Q: The target is a RICIN domain-containing protein from an unclassified Kitasatospora, possibly just one domain of it: MSLKKISKVAGALSAAAALAFTAAPSASAASGNQLQNQNGVCLGSQNGANDTHAIVWGCNGNPDQTWHAVFKGYDYTIVNGNGQCLGVNSGGQAMVWDCNGNLDQQWGVRAGSNGWNALVNANDGTCLGTQGGLSAPGTYAITWGCNGNSDQQWSSL

The starting design is an 88-residue minibinder: MARRLSPEQERVLRADLEALRAASPETRRAVREALAILLRPGSAEEFRAREDEYMSLGRLGWALYRLQRAPPEERRAVVRRFQRVLDE

This is the structural model for those sequences.
């Protein structure tokens, strides 16, 4: 349960910035990385139009599971392979949408242990997780109170 | 000397201040107490021991988390803006 703080490299930046969500050159062909939670499933965008629920699924490397982060001064915008931004609707469901600059499309990183991180929505301070804490393929991604559980612990981008 | 916040940072800060104006009296009191801790020299461990509690304050909790990790001059300037709203 204990979240481990990360250290170092860009000490002037927050712990979130130390994870850097770097657009590493190794991701050049895929346009981004995968977000895998500690239960072993990956965030996907379903290749959908705007207002499409983000889900978790088996990690497969497809473009709908490809994400990259853009630093925005405090927090990050998380963008899929189609150029859409991860956001949260008023009901707490994670969605993809045209990038619009709103705070529901901005995500902070609270470093945990062993390279896992909470993704904190800037609009309301809730954390990205899965409905019911479940990992069945197709389970909706949602935000809710940050609790440190394995469904709320995500890989670095 | 602290430099100015970026336009993106300033937009987030203004939204935080609007949320503080709209917050319940209980939430405003909790934020006031957290800001007092943030301004005390050597208070980092005390603040971090309460961080899970602060995260229950929604966006204001996340703002407090960021302030603890900000450069000290920036932290002081931003805390003063929060305090001015609290004193309205």
């Amino acid at each position: 349960m204990s979240l481990k703080k990360i250290s170092k490299v860009a000490g002037a930046l927050s712990a979130a910035a130390a994870l850097a969500f770097t657009a590493a050159p190794s991701a050049s062909a895929a346009s981004g990385n995968q977000l895998q939670n500690q239960n072993g499933v990956c965030l996907g965008s379903q290749n959908g139009a705007n207002d499409t629920h983000a889900i978790v699924w088996g990690c497969n490397g497809n473009p709908d599971q490809t994400w990259h982060a853009v630093f925005k001064g405090y927090d990050y915008t998380i963008v899929n392979g189609n150029g859409q931004c991860l956001g949260v609707n008023s009901g707490g469901q994670a969605m993809v949408w045209d990038c619009n600059g709103n705070l529901d499309q901005q995500w902070g990183v609270r470093a945990g242990s062993n390279g896992w991180n909470a993704l904190v929505n800037a609009n309301d301070g809730t954390c990205l997780g899965t409905q019911g804490g479940l990992s069945a393929p197709g389970t909706y991604a949602i935000t809710w109170g940050c609790n440190g559980n394995s469904d709320q612990q995500w890989s670095s981008l | 000397m602290a430099r100015r916040l970026s336009p993106e940072q300033e937009r987030v800060l203004r939204a935080d201040l609007e949320a503080l104006r709209a917050a319940s009296p209980e939430t405003r009191r909790a934020v006031r107490e957290a800001l007092a801790i943030l301004l005390r020299p050597g208070s980092a461990e005390e603040f971090r021991a309460r961080e899970d509690e602060y995260m229950s304050l929604g966006r204001l909790g996340w703002a407090l988390y960021r302030l603890q990790r900000a450069p000290p001059e920036e932290r002081r300037a931003v805390v003063r803006r929060f305090q001015r709203v609290l004193d309205e």

How does it sit on the target?

A: The structures and binding effects discussed here are all computed, and none is measured. In the binder's first helix, Q9 and V12 lie against target Y74, while Q9 and R11 hydrogen-bond to the backbone of target G73 and G101, respectively. In its third helix, E51 and D52 form salt bridges with target R110, and M55 rests on target V120.

The fourth helix sets R59 against the target loop at N123 and D124, W62 against target D75, G108 and V120, Y65 against target R110, and R66 against target Y74 and D75. From the fifth, E74 hydrogen-bonds to target Y74. This design is the initial parent, and a mutant replaces the parent only if it is predicted to bind better.

Q: How would you characterise the impact of the binder substitution R48E on the bound state?

A: The predicted bound state is essentially unaltered. Neither arginine nor glutamate at this third-helix position makes a lasting contact with the target, which probably explains why reversing the charge matters so little. The parent stays.

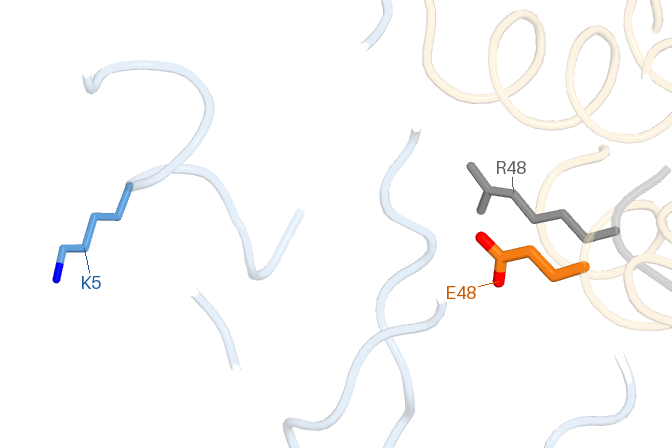
R48E near target K5, with the old side chain gray, the new one orange and target residues blue. Each close-up shows one of several predicted models, with close polar atoms joined by dashes; a bond that most other predictions lack is treated as absent in the text.

Q: Does Q9F reduce binding to the target?

A: Yes, predicted binding falls sharply. Q9 lies against target G73 and Y74 and hydrogen-bonds to the G73 backbone. A phenylalanine ring cannot make that bond and may be too bulky here, though the mutant has no reliable bound arrangement to confirm it.

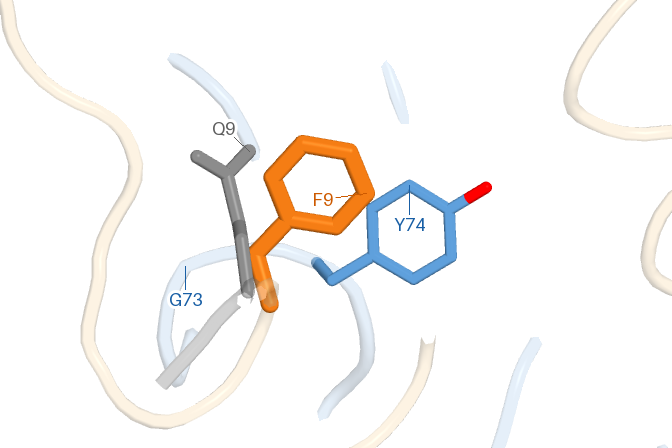
Q9F beside target G73 and Y74.

Q: Does V12L+E51L reduce the binder's affinity for the target?

A: Yes, computed affinity seems to drop greatly, and the mutant's placement becomes uncertain. Leucine lengthens the side chain where V12 meets target Y74, and removes the charge that pairs E51 with target R110. Either change could be responsible.

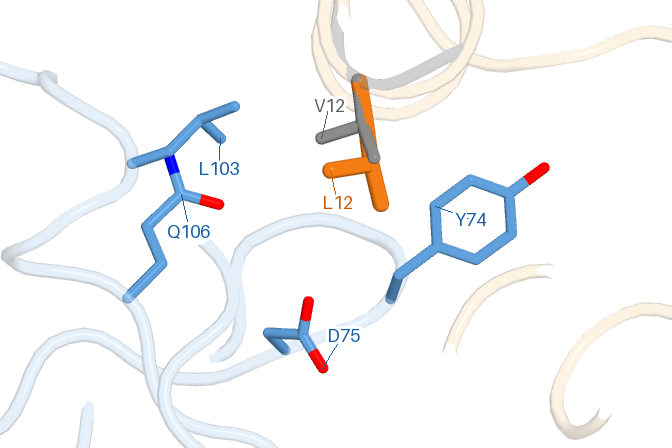
V12L overlaid on the parent's pose, with target Y74, D75, L103 and Q106.

Q: Would the L5W mutant be preferred over the parent for engaging the target?

A: No, the parent is expected to bind better. L5, in the loop before the first helix, only grazes target Y74. Tryptophan offers more surface, yet no dependable complex emerges. The large ring may be hard to fit, but so faint a contact explains little.

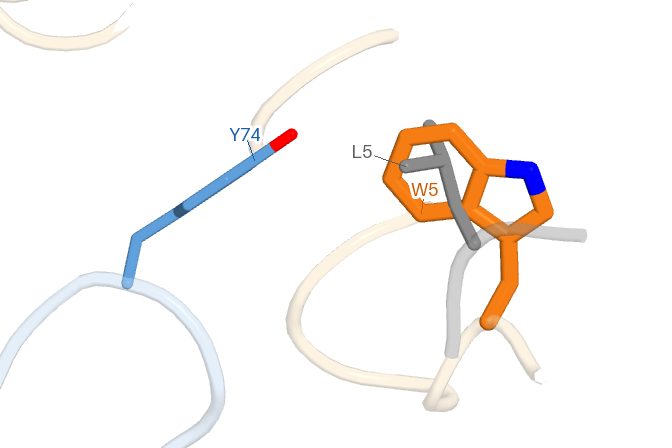
L5W overlaid on the parent's pose, with target Y74.

Q: Could E8N+A15P cost the binder some of its grip on the target?

A: Yes, the modelled grip loosens greatly, leaving no clear binding mode. E8 just brushes target K72, and A15 just brushes target L103. Proline disrupts helical hydrogen bonding and asparagine is a poor helix former, so the likelier problem is damage to the first helix.

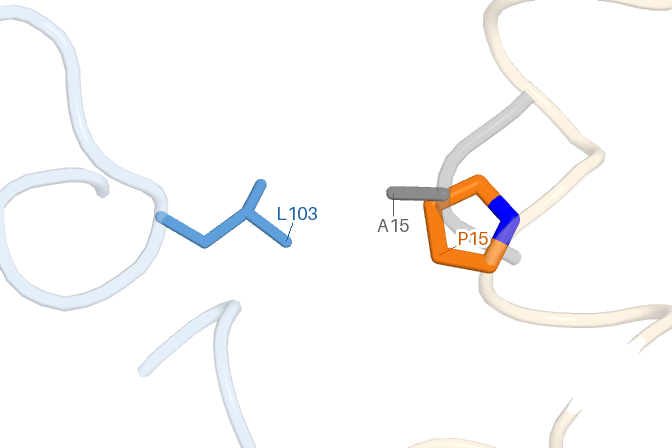
A15P near target L103.

Q: Does R11K+V78Q make the binder bind the target better?

A: Yes, predicted binding goes up. K11 keeps the positive charge and the hydrogen bond to the backbone of target G101. In the fifth helix, V78 has no persistent target contact, whereas the longer, polar Q78 hydrogen-bonds to target Y74. That bond is a plausible source of the gain, although neither substitution is tested alone. This mutant becomes the parent.

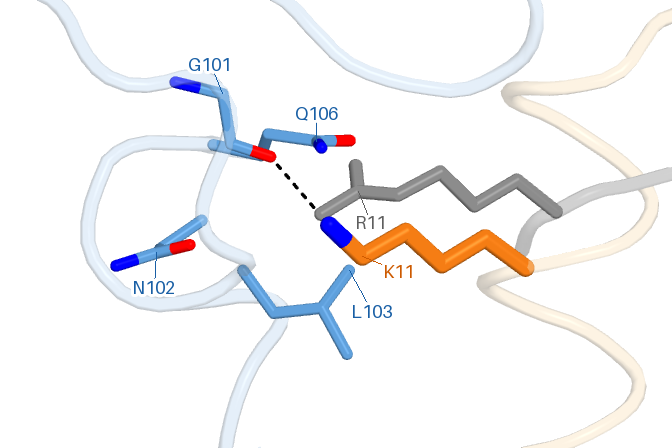
R11K with target G101, N102, L103 and Q106.

Q: What does W62F+R66V do to the bound state?

A: It is strongly destabilised in the prediction, with no trustworthy pose. In the parent, W62 hydrogen-bonds to target D75 and spreads over target G108, V109, R110 and V120, while R66 leans on target Y74. Phenylalanine lacks tryptophan's ring NH, and valine has little of arginine's reach, so both may contribute.

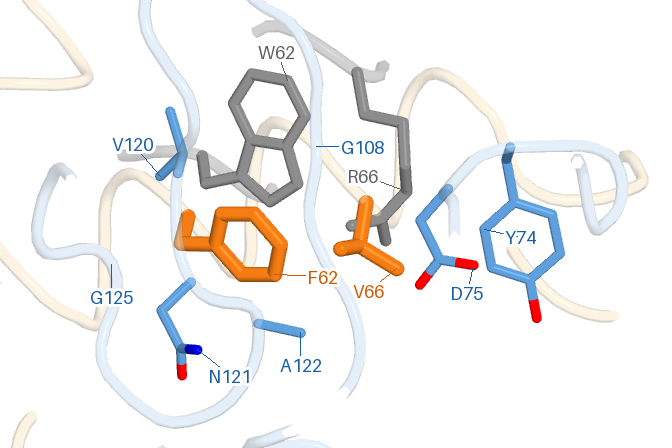
W62F+R66V with target Y74, D75, G108 and V120.

Q: Does W62L alone reduce binding?

A: Yes, computed binding is much weaker. Leucine still touches target G108 and V120, but loses the hydrogen bond to target D75 and the contacts with target V109 and R110. The salt bridge from binder E51 to target R110 also disappears. A hydrophobic side chain alone seems insufficient: the site appears to need tryptophan's broad ring and hydrogen-bond donor.

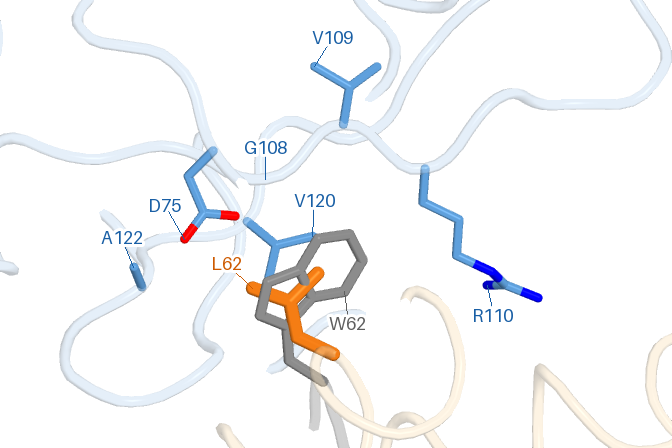
W62L with target D75, G108, V109, R110 and V120.

Q: Does Q9E+M55A lower affinity?

A: Yes, predicted affinity seems far lower, and the binder has no settled position. Glutamate keeps the shape of Q9 but lacks the amide that can donate a hydrogen bond to the backbone of target G73. Alanine removes most of the side chain that M55 lays across target R110 and V120. Both losses could matter.

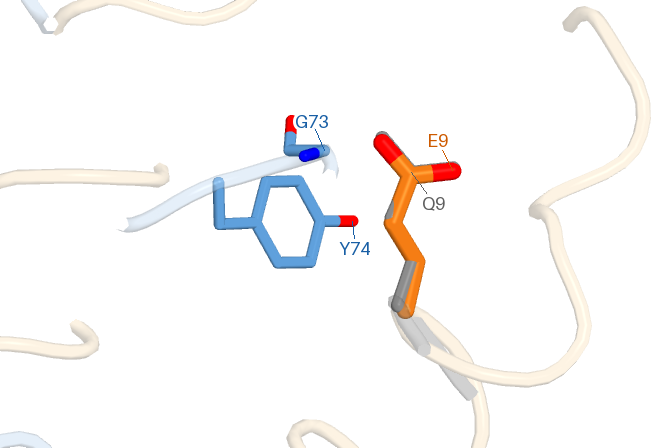
Q9E overlaid on the parent's pose, with target G73 and Y74.

Q: Would R59T be preferred over the parent?

A: No, the parent is predicted to bind far better. R59 hydrogen-bonds to the backbone of target A122 and N123, rests against target D124, and bonds to that residue backbone to backbone. The threonine mutant cannot be placed reliably. Its short, branched side chain probably fails to reach along this loop.

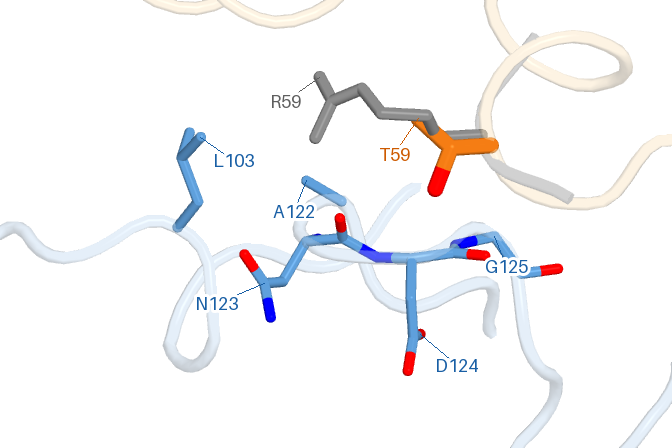
R59T overlaid on the parent's pose, with target A122, N123 and D124.

Q: Could Q9E+M55L cost the binder some grip?

A: Yes, the modelled grip loosens. E9 still lies against target G73 and Y74 but loses the backbone hydrogen bond. L55 keeps contact with target R110 but not V120. The setback is smaller than with Q9E+M55A, which suggests that leucine preserves useful hydrophobic bulk that alanine lacks.

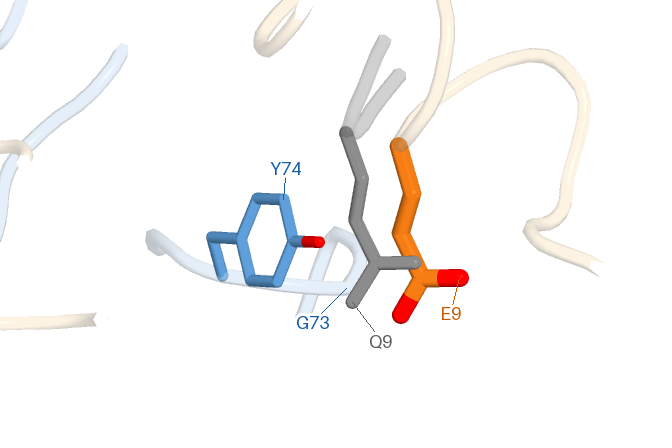
Q9E beside target G73 and Y74.

Q: Does Y65R improve binding?

A: No, it is expected to bind much worse, with no convincing docked arrangement. Y65 rests against target R110. An arginine there would put two positive charges side by side, so repulsion is a reasonable explanation.

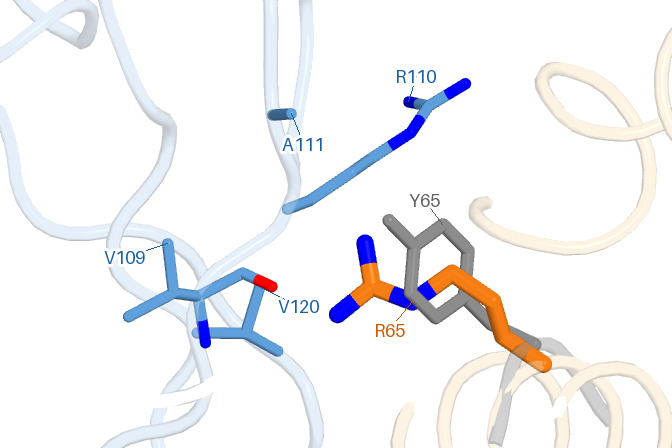
Y65R overlaid on the parent's pose, with target V109, R110, A111 and V120.

Q: How would you characterise the impact of E51Y+G58F on the bound state?

A: The computed bound state is heavily destabilised and poorly defined. Tyrosine cannot replace the salt bridge from E51 to target R110. G58, in a binder loop, skims target D124 and G125, where a phenylalanine might crowd the target or strain the turn. The two effects cannot be separated.

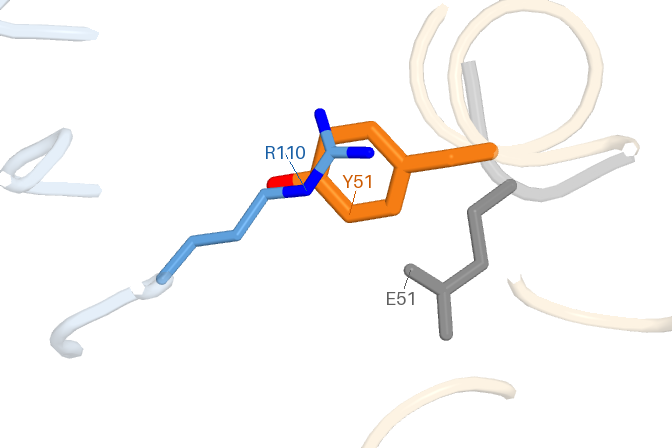
E51Y overlaid on the parent's pose, with target R110.

Q: Does R59L+Y65Q reduce binding to the target?

A: Yes, predicted binding drops steeply, and the pose is unresolved. Leucine's side chain cannot hydrogen-bond to the backbone of target A122 and N123, while glutamine offers target R110 less nonpolar surface than tyrosine does. Given R59T, losing the arginine may be enough, but Y65Q could add to the cost.

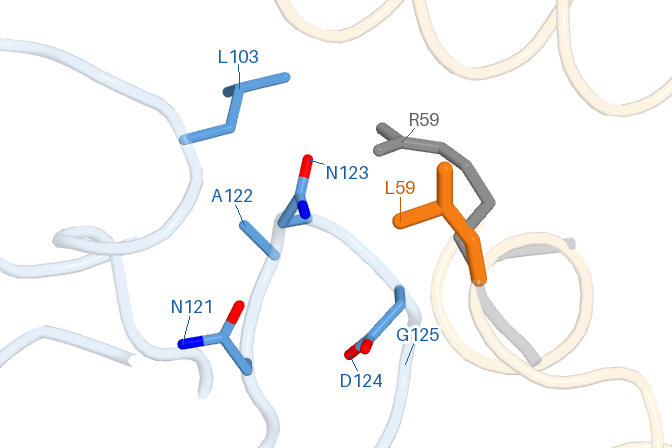
R59L overlaid on the parent's pose, with target A122, N123 and D124.

Q: Does E8M reduce the binder's affinity?

A: No, predicted affinity seems to increase. E8 makes only glancing contact with target K72, whereas M8 settles against target G101 and Q106. Binder K11 also gains contact with target L103. Methionine is flexible, nonpolar and well suited to helices, so it plausibly seats the first helix more snugly. This mutant is the new parent.

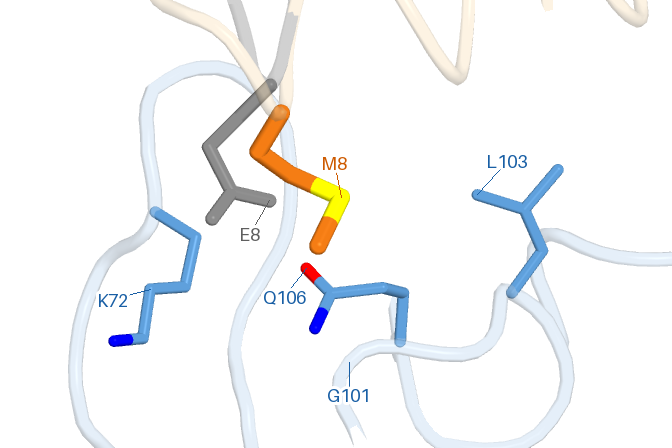
E8M with target K72, G101, L103 and Q106.

Q: Would V12Y+R59V engage the target better than this parent?

A: No, the parent is far ahead in predicted binding, and the mutant's orientation is uncertain. Tyrosine may overfill the space where V12 meets target Y74. Valine lacks the reach and polar tip that R59 brings to the target loop from A122 to D124. Both fit earlier losses at these positions, but neither is isolated here.

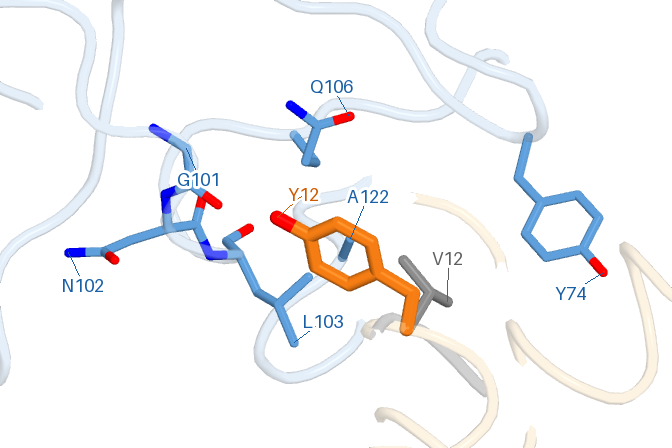
V12Y overlaid on the parent's pose, with target Y74, L103 and Q106.

Q: Could M55K cost the binder some of its grip?

A: Yes, the modelled grip loosens severely, and no credible pose remains. M55 rests on target V120. Lysine is similarly long, but would bring a positive charge to that hydrophobic spot, close to target R110, which probably makes it a poor fit.

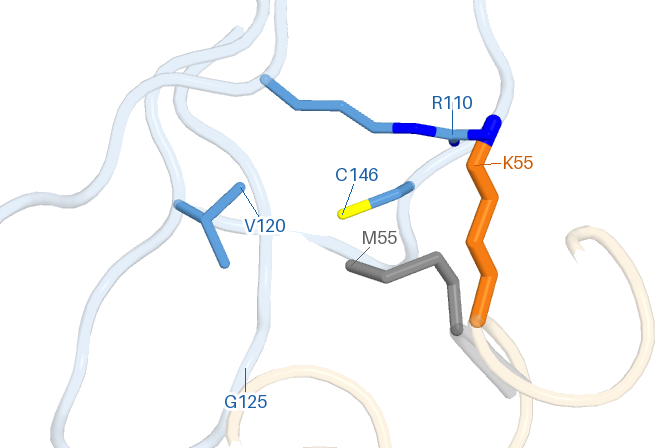
M55K overlaid on the parent's pose, with target R110, V120, G125 and C146.

Q: Does L17E+Y65M make the binder bind better?

A: Yes, computed binding goes up. M65 lies against target R110 as tyrosine does, perhaps moulding better to the arginine's nonpolar stem. Position 17, in the first helix, stays clear of the target with either residue, but nearby binder L13 gains contact with target Y74. The contacts do not show which substitution brings the benefit. Both are carried forward.

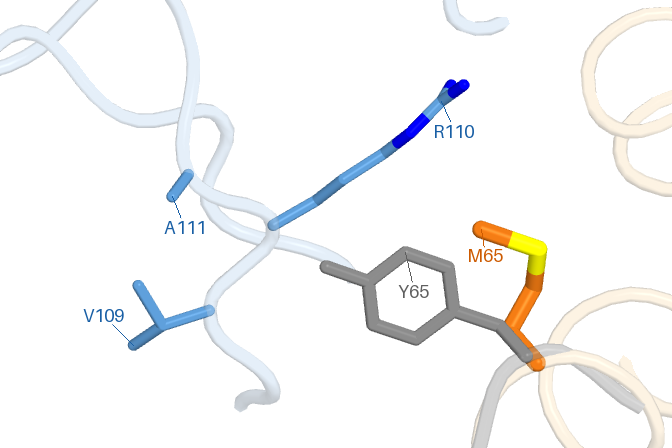
Y65M with target V109, R110 and A111.

Q: Which design is best overall?

A: The one carrying E8M+R11K+L17E+Y65M+V78Q. It has a confidently modelled interface and is predicted to bind far better than the starting design.

Its sequence is: MARRLSPMQEKVLRADEEALRAASPETRRAVREALAILLRPGSAEEFRAREDEYMSLGRLGWALMRLQRAPPEERRAQVRRFQRVLDE

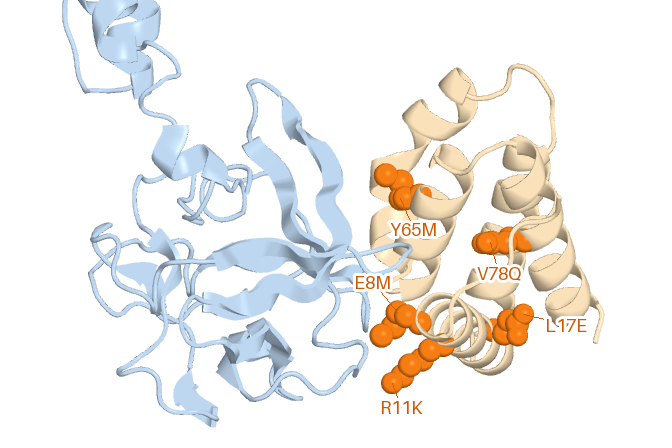
The final complex, with the target pale blue, the binder pale orange and side chains that differ from the start shown as orange spheres.

Q: What does this target want from a binder?

A: Around target R110 and V120, the predictions favor tryptophan at binder position 62, which also bonds to target D75, acidic residues at 51 and 52, and methionine at 55 and 65. They favor arginine at 59 for the backbone of the target's A122 to D124 loop.

Around target Y74, they favor glutamine at binder position 9, a compact valine at 12, and support from L13, R66 and a hydrogen-bonding Q78. Binder M8 and K11 suit the patch formed by target G101, L103 and Q106. The separate value of K11, E17, M65 and Q78 remains unknown, since they arrive in pairs.

The predictions disfavor positive charge at binder positions 55 and 65, smaller side chains at 59 and 62, and bulky rings at 5 and 9. Paired substitutions also caution against losing the charge at 51, enlarging 12 or 58, and putting proline in the first helix.